The target is ribosome-binding factor A from Dehalococcoides mccartyi.

Target sequence: MSRRIKKLNQLFRADISALLQKEIRDPRLDTLLSVNEVDISEDMRHANVYVSHLAGDEHKDEILAALNAAAGFFRTEIAKKTDIRYMPVFHFVWDITIERGVRLNTLIDQVIHHQPED

Starting minibinder sequence: SRRREALKRAYLRLEEIARRNGASLAAAEDFFLRMARAVAGDDEEERRVRRSEARSPELREIYEELRAQ

The predicted pose of the binder on its target:
């Protein structure tokens, strides 16, 4: 995977997450929903967007239906602020990976880094 | 510090919820960061957190304990 695609994956993950928080008002798409990873295809025509929900998969089908129905909105909004020739089509899929690592102390430091503990 | 310990406690409880529900640990991390931003004064995040916790007394308890610190 090229360095450019890795950067775009991170950018799109952040942008989709922000749009979900600020612009989407569908009650099925609440704050327990997480955008975990974006995987842009090599030809840049498609991107898989991996999501999970803190409460589990009880409403998985409804969540994915709502996200995929809104895929055009995400694509259009991100295209406005991304300088690329072709914006990939987004496909939302459920993330079944449970081994995504968490560095607890790094996470805590992120929250309080501007206020030293001592 | 008390705040650092409270943050650790809140995260570990969210992690346990994720494991119990078969959810990705990224979901626990994301909600934790949203709670922390809400406690730090982001009113929009607090409104969103409050809507999500209305359906979960456990999440409400975690958030209120974090706010108390």
């Amino acid at each position: 995977m090229s360095r450019r695609i890795k950067k775009l994956n991170q950018l799109f993950r952040a942008d989709i997450s922000a749009l979900l928080q600020k612009e989407i008002r569908d009650p099925r798409l609440d704050t327990l929903l997480s955008v975990n990873e974006v995987d842009i295809s090599e030809d840049m025509r498609h991107a898989n967007v991996y999501v999970s929900h803190l409460a589990g998969d009880e409403h998985k089908d409804e969540i994915l239906a709502a996200l995929n129905a809104a895929a055009g909105f995400f694509r259009t909004e991100i295209a406005k602020k991304t300088d690329i020739r072709y914006m990939p089509v987004f496909h939302f899929v459920w993330d079944i990976t449970i081994e995504r690592g968490v560095r607890l102390n790094t996470l805590i430091d992120q929250v309080i880094h501007h206020q030293p503990e001592d | 510090s008390r705040r650092r310990e409270a943050l650790k406690r809140a995260y570990l409880r969210l992690e346990e919820i994720a494991r119990r529900n078969g959810a990705s640990l990224a979901a626990a991390e994301d909600f934790f960061l949203r709670m922390a931003r809400a406690v730090a004064g982001d009113d929009e995040e607090e409104r969103r957190v409050r809507r999500s916790e209305a359906r979960s007394p456990e999440l409400r308890e975690i958030y209120e304990e974090l706010r108390a610190q």

All structures here are generated by a model, and all effects on binding are predicted from them, not measured.

## Round 1: N21L+R48L

Leucines replace the binder's N21 in helix 1 and R48 in helix 3. The starting design has no reliable pose, so their contacts are unknown. Is the predicted effect on affinity positive, negative, or null?

Negative. The variant has no reliable pose either, and neither mutation can be blamed alone. The starting design remains the parent, on which mutations are made until one improves it.

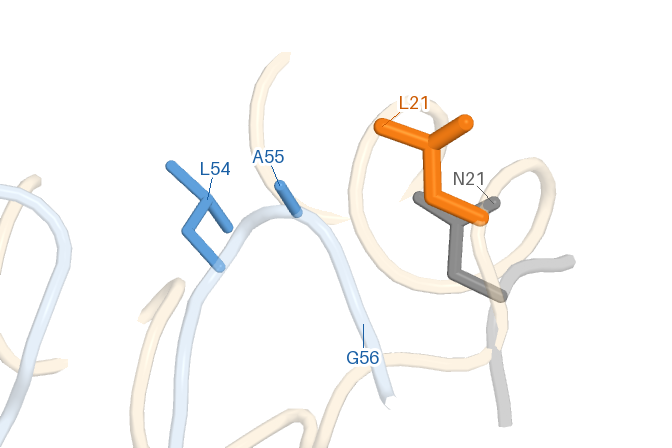
N21L near target L54, A55 and G56, with the old side chain gray, the new one orange and target residues blue. Throughout, dashed lines are the polar contacts of just the one model drawn; the text goes by what most predictions agree on, which may be fewer bonds.

## Round 2: A26V

In binder helix 2, A26, with no known contacts, becomes a branched valine. How does the variant fare against the parent in the model?

About equally. It still cannot be placed on the target, and alanine stays.

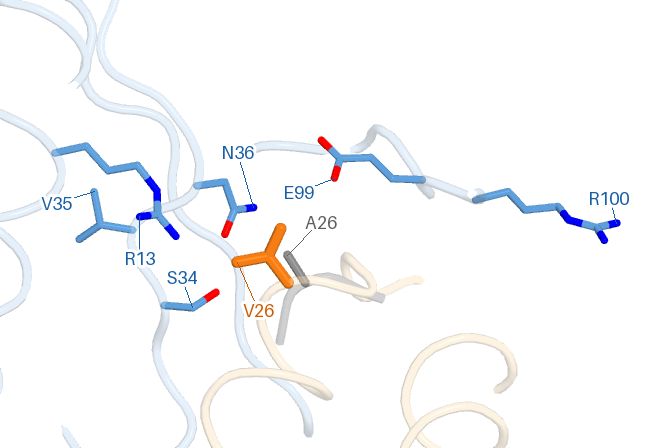
A26V with target S34, N36 and R100.

## Round 3: R55K

The binder's loop residue R55, also unplaced, becomes lysine. Would you expect a gain or a loss for binding?

Seemingly neither; the prediction is a wash. The charge is conserved, the pose remains uncertain, and arginine stays.

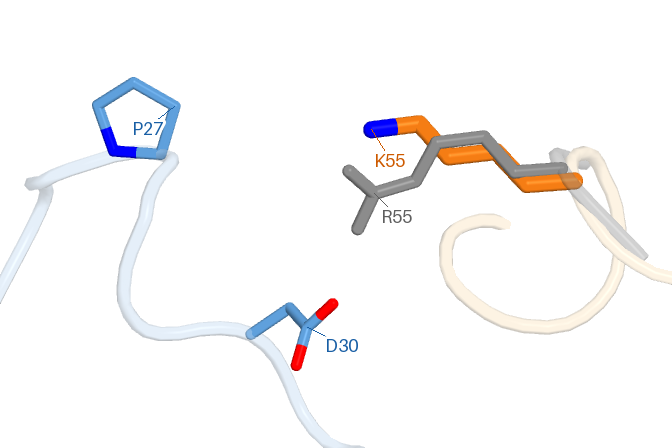
R55K with target P27 and D30.

## Round 4: I17Y

Tyrosine puts an aromatic ring at I17 in binder helix 1, whose partners are unknown. Does computed affinity rise, fall, or hold?

It holds. No clear pose emerges, and the parent is unchanged.

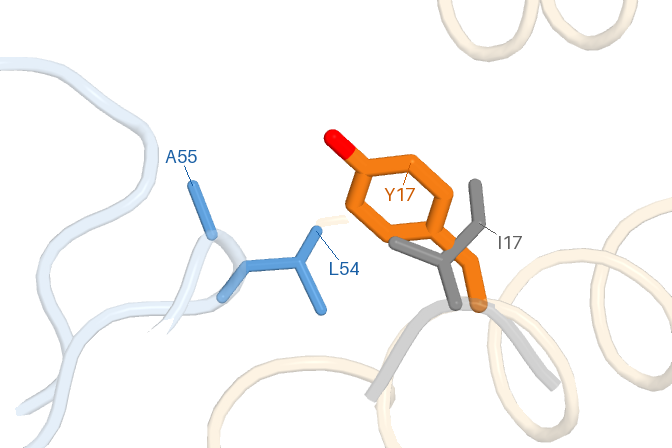
I17Y with target L54 and A55.

## Round 5: Y11L

Y11, another unplaced residue of binder helix 1, becomes leucine. How does this compare with the parent?

It is predicted to fare better and becomes the parent. A definite pose appears, with L11 against target L104, L107 and I108. Leucine probably fits this hydrophobic helix face better than the bulkier, partly polar tyrosine.

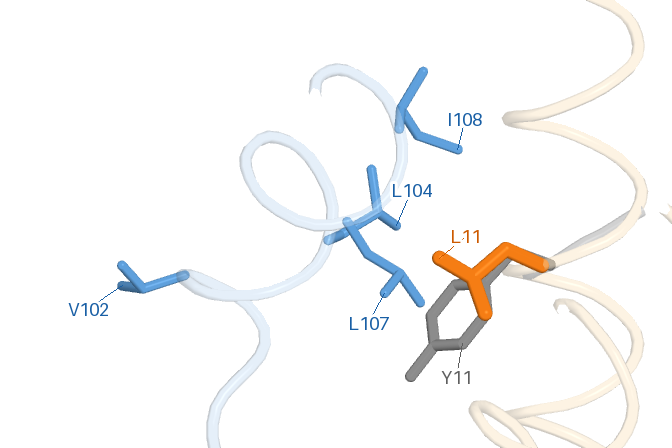
Y11L with target L104, L107 and I108.

## Round 6: A28P

Proline replaces A28 in binder helix 2, which grazes target L54. Is that a gain or a loss?

A large predicted loss, so alanine stays. The pose dissolves, plausibly because proline lacks a backbone hydrogen-bond donor and distorts the helix.

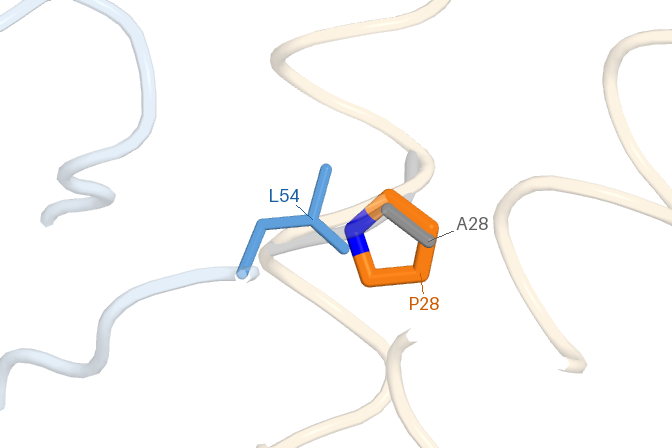
A28P with target L54.

## Round 7: A36G

A36 in binder helix 2 rests on target V111, and glycine removes its methyl group. Is the expected effect on affinity positive, negative, or null?

Negative, and the mutation is dropped. The pose becomes uncertain. Glycine likely costs both a small hydrophobic contact and some helix stability.

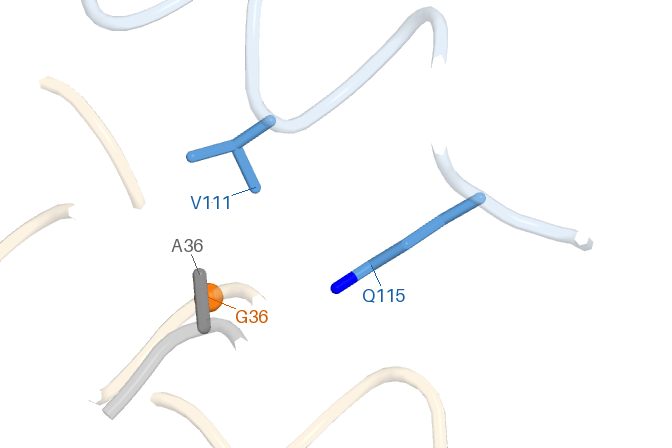
A36G with target V111 and Q115.

## Round 8: F32Q

F32 in binder helix 2 lies across target L107, I108 and V111. How does the design fare with glutamine there?

Far worse in the model, so phenylalanine stays. No dependable pose remains, suggesting that a polar amide cannot replace the ring on this greasy patch.

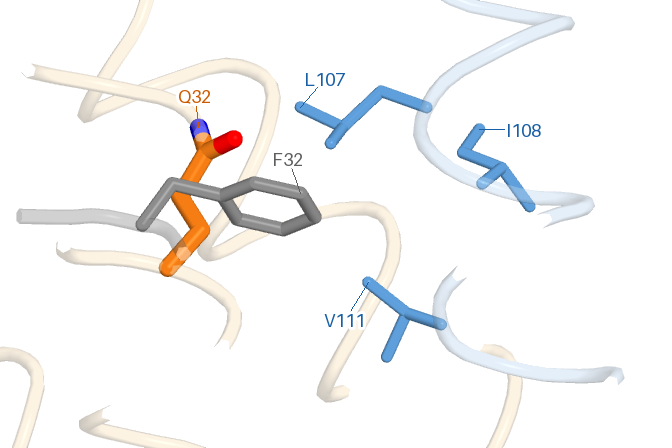
F32Q with target L107, I108 and V111.

## Round 9: E45M

Methionine replaces E45 in binder helix 3, which brushes target Q21 and T31. Would you call this a gain or a loss?

A large predicted gain, and it is carried forward. M45 itself only skims target T31, but hydrogen bonds form elsewhere: binder S24 to target N36, binder D30 to target S34, and binder R34 to the backbone of target L33. A backbone hydrogen bond between binder R48 and target T31 disappears. The benefit seems indirect, perhaps because removing a charge lets the binder settle differently.

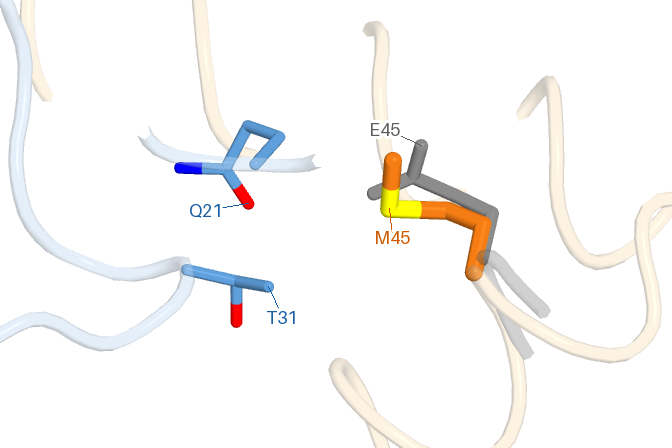
E45M with target Q21 and T31.

## Round 10: A27Q

A27 in binder helix 2 sits against target L54. Does the longer glutamine raise modelled affinity, lower it, or leave it alone?

It lowers it sharply and is discarded. The binder can no longer be placed reliably, probably because this spot has little spare room.

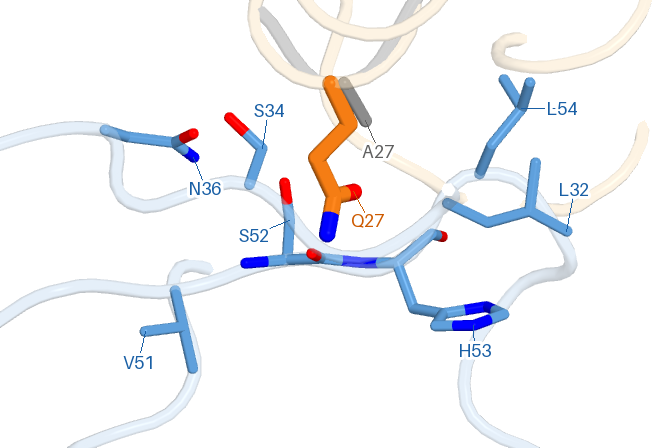
A27Q overlaid on the parent's pose, with target S34, S52 and L54.

## Round 11: L33F

The binder's L33, in helix 2, contacts target L107. How does phenylalanine compare?

About equally, by prediction, so leucine stays. The ring reaches target Q110 and V111 as well as L107, but binder R48 loses its hydrogen bond to target Q21. These changes may offset each other.

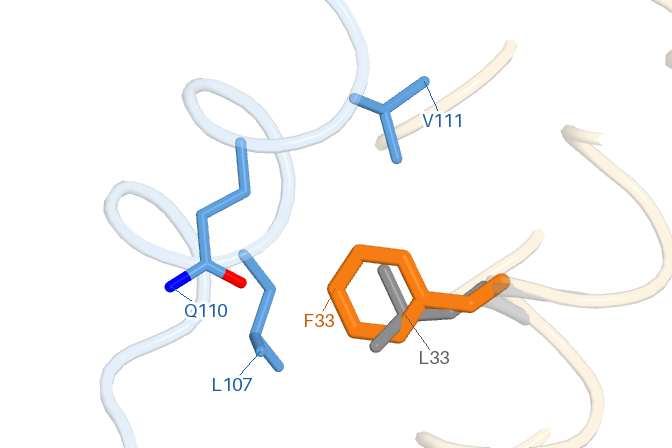
L33F with target L107, Q110 and V111.

## Round 12: A27E

Binder A27, still against target L54, now becomes glutamate. Is a negative charge here a gain or a loss?

A heavy predicted loss, and alanine remains. The pose is lost, as with neutral glutamine, which points to size or polarity more than charge.

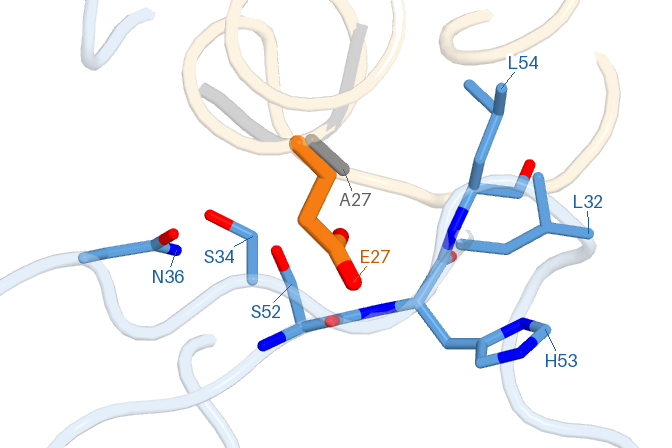
A27E overlaid on the parent's pose, with target S34, H53 and L54.

## Round 13: R48T

R48 in binder helix 3 hydrogen-bonds to target Q21 and leans on both Q21 and T31. Is threonine's computed effect on affinity positive, negative, or null?

Negative, so arginine stays. T48 hardly reaches either residue and appears too short to keep the hydrogen bond. This is consistent with round 1, although R48L was not tried alone.

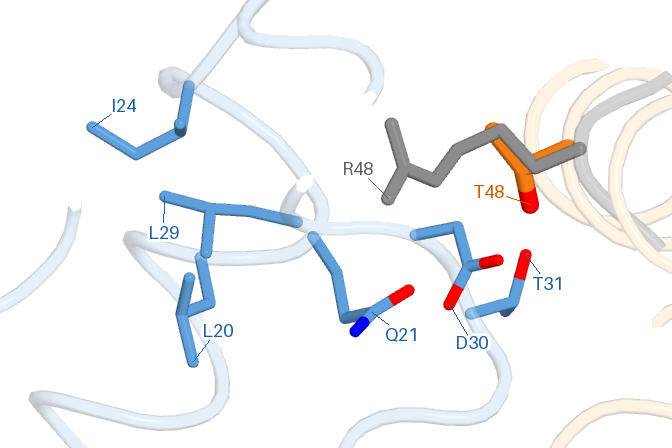
R48T with target Q21, L29 and T31.

## Round 14: A18L

A18 in binder helix 1 lightly touches target L54. How does a leucine there fare against the parent?

Far worse in the prediction, and it is dropped. No clear pose survives. The extra bulk may crowd the interface or the binder's own helices.

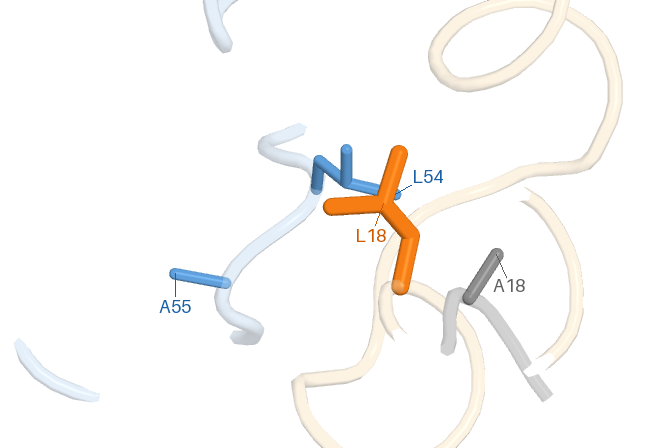
A18L overlaid on the parent's pose, with target L54 and A55.

## Round 15: L11Y

Binder L11, now against target L104 and L107, reverts to tyrosine. Would you expect a gain or a loss in this parent?

The model indicates a loss, so leucine stays. Tyrosine touches the same residues, while binder L12 loses contact with target L104. As in round 5, the smaller aliphatic side chain seems to fit better.

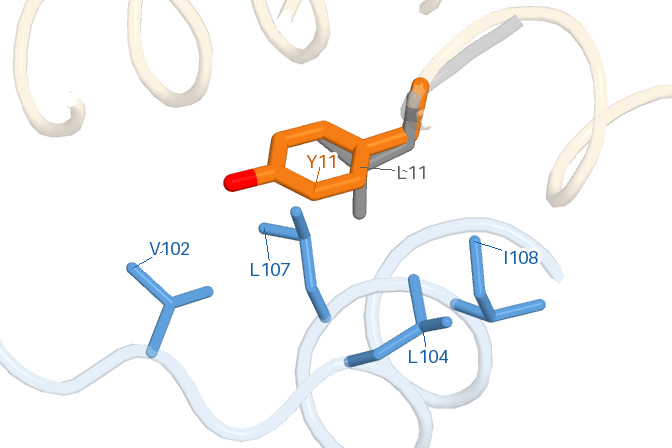
L11Y with target L104, L107 and I108.

## Round 16: R37V

Valine replaces R37 in binder helix 2, which has no lasting target contact. Is the predicted effect on affinity positive, negative, or null?

Positive, and the variant becomes the parent. V37 makes no lasting contact either, so the contacts do not explain the gain.

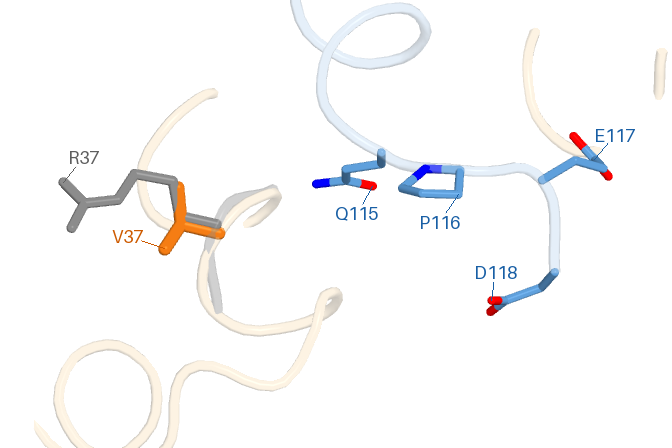
R37V with target Q115, P116, E117 and D118.

## Round 17: L12S+S56R

L12 in binder helix 1, which touches target L104, becomes serine. The binder's loop residue S56, with no consistent target partner, becomes arginine. How does the pair fare?

Better in the model, and both are kept. S12 gives up the contact, R56 settles on target L32, and binder A26 gains a backbone-to-backbone hydrogen bond with target R100. Arginine's long carbon stem may suit the leucine, but neither mutation can be credited alone.

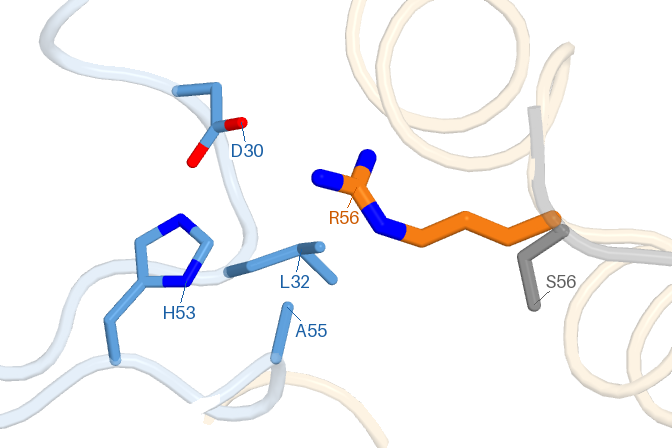
S56R with target D30, L32 and H53.

## Round 18: K8Q

K8 in binder helix 1 lies against target I108. Is glutamine a gain or a loss?

Seemingly neither, as computed, so lysine stays. Q8 keeps the contact, suggesting that it does not depend on the charge.

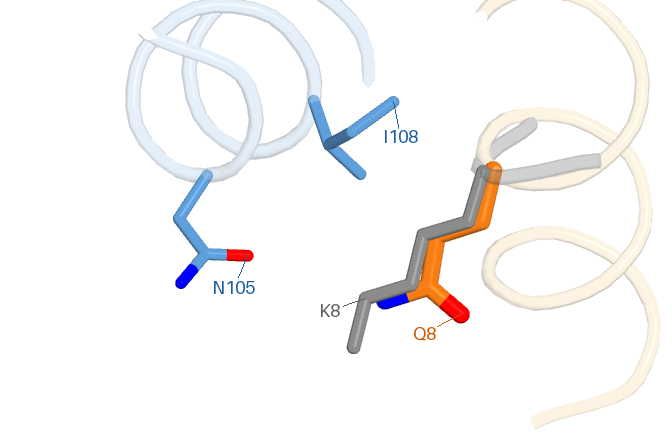
K8Q with target N105 and I108.

## What the target wants

The best design overall carries Y11L+L12S+R37V+E45M+S56R. It has a well-defined modelled interface and is predicted to bind far better than the start.

Final sequence: SRRREALKRALSRLEEIARRNGASLAAAEDFFLRMAVAVAGDDEMERRVRRSEARRPELREIYEELRAQ

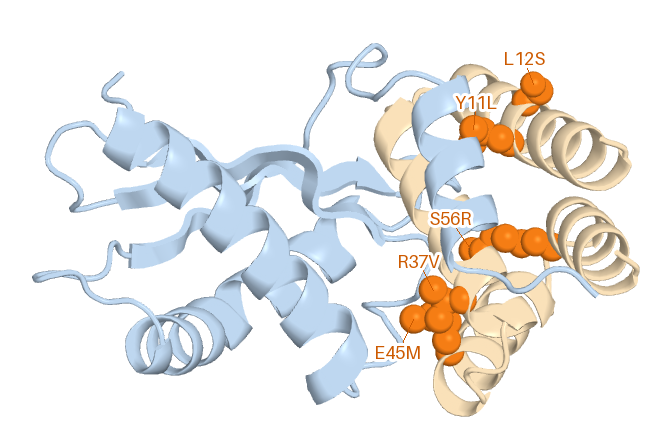
The final complex, with the target pale blue, the binder pale orange and side chains that differ from the start as orange spheres.

The predictions favor hydrophobic cover for the target helix bearing L104, L107, I108 and V111. On the binder, that means leucine over tyrosine at 11, phenylalanine at 32, alanine over glycine at 36, and leucine or phenylalanine at 33. Binder L7 adds packing there, and binder R4 forms a salt bridge with target D109, though neither was varied.

Beside target L54, the predictions favor small alanines at binder positions 18 and 27. Binder F31, R56 and L59 cover target L32.

Hydrogen bonds carry much of the remaining modelled interface. Binder S24 and D30 engage target N36 and S34, binder R34 reaches the backbone of target T31 and L33, and the backbones of binder L25 and A26 pair with target I98 and R100. At binder position 48, a long arginine that reaches target Q21 is favored. Methionine at 45 and valine at 37 are also preferred to the original charged residues, despite little or no direct contact.

The predictions argue against adding bulk at binder positions 18 and 27, making 32 polar, shortening 48, and interrupting helix 2 with proline at 28 or glycine at 36.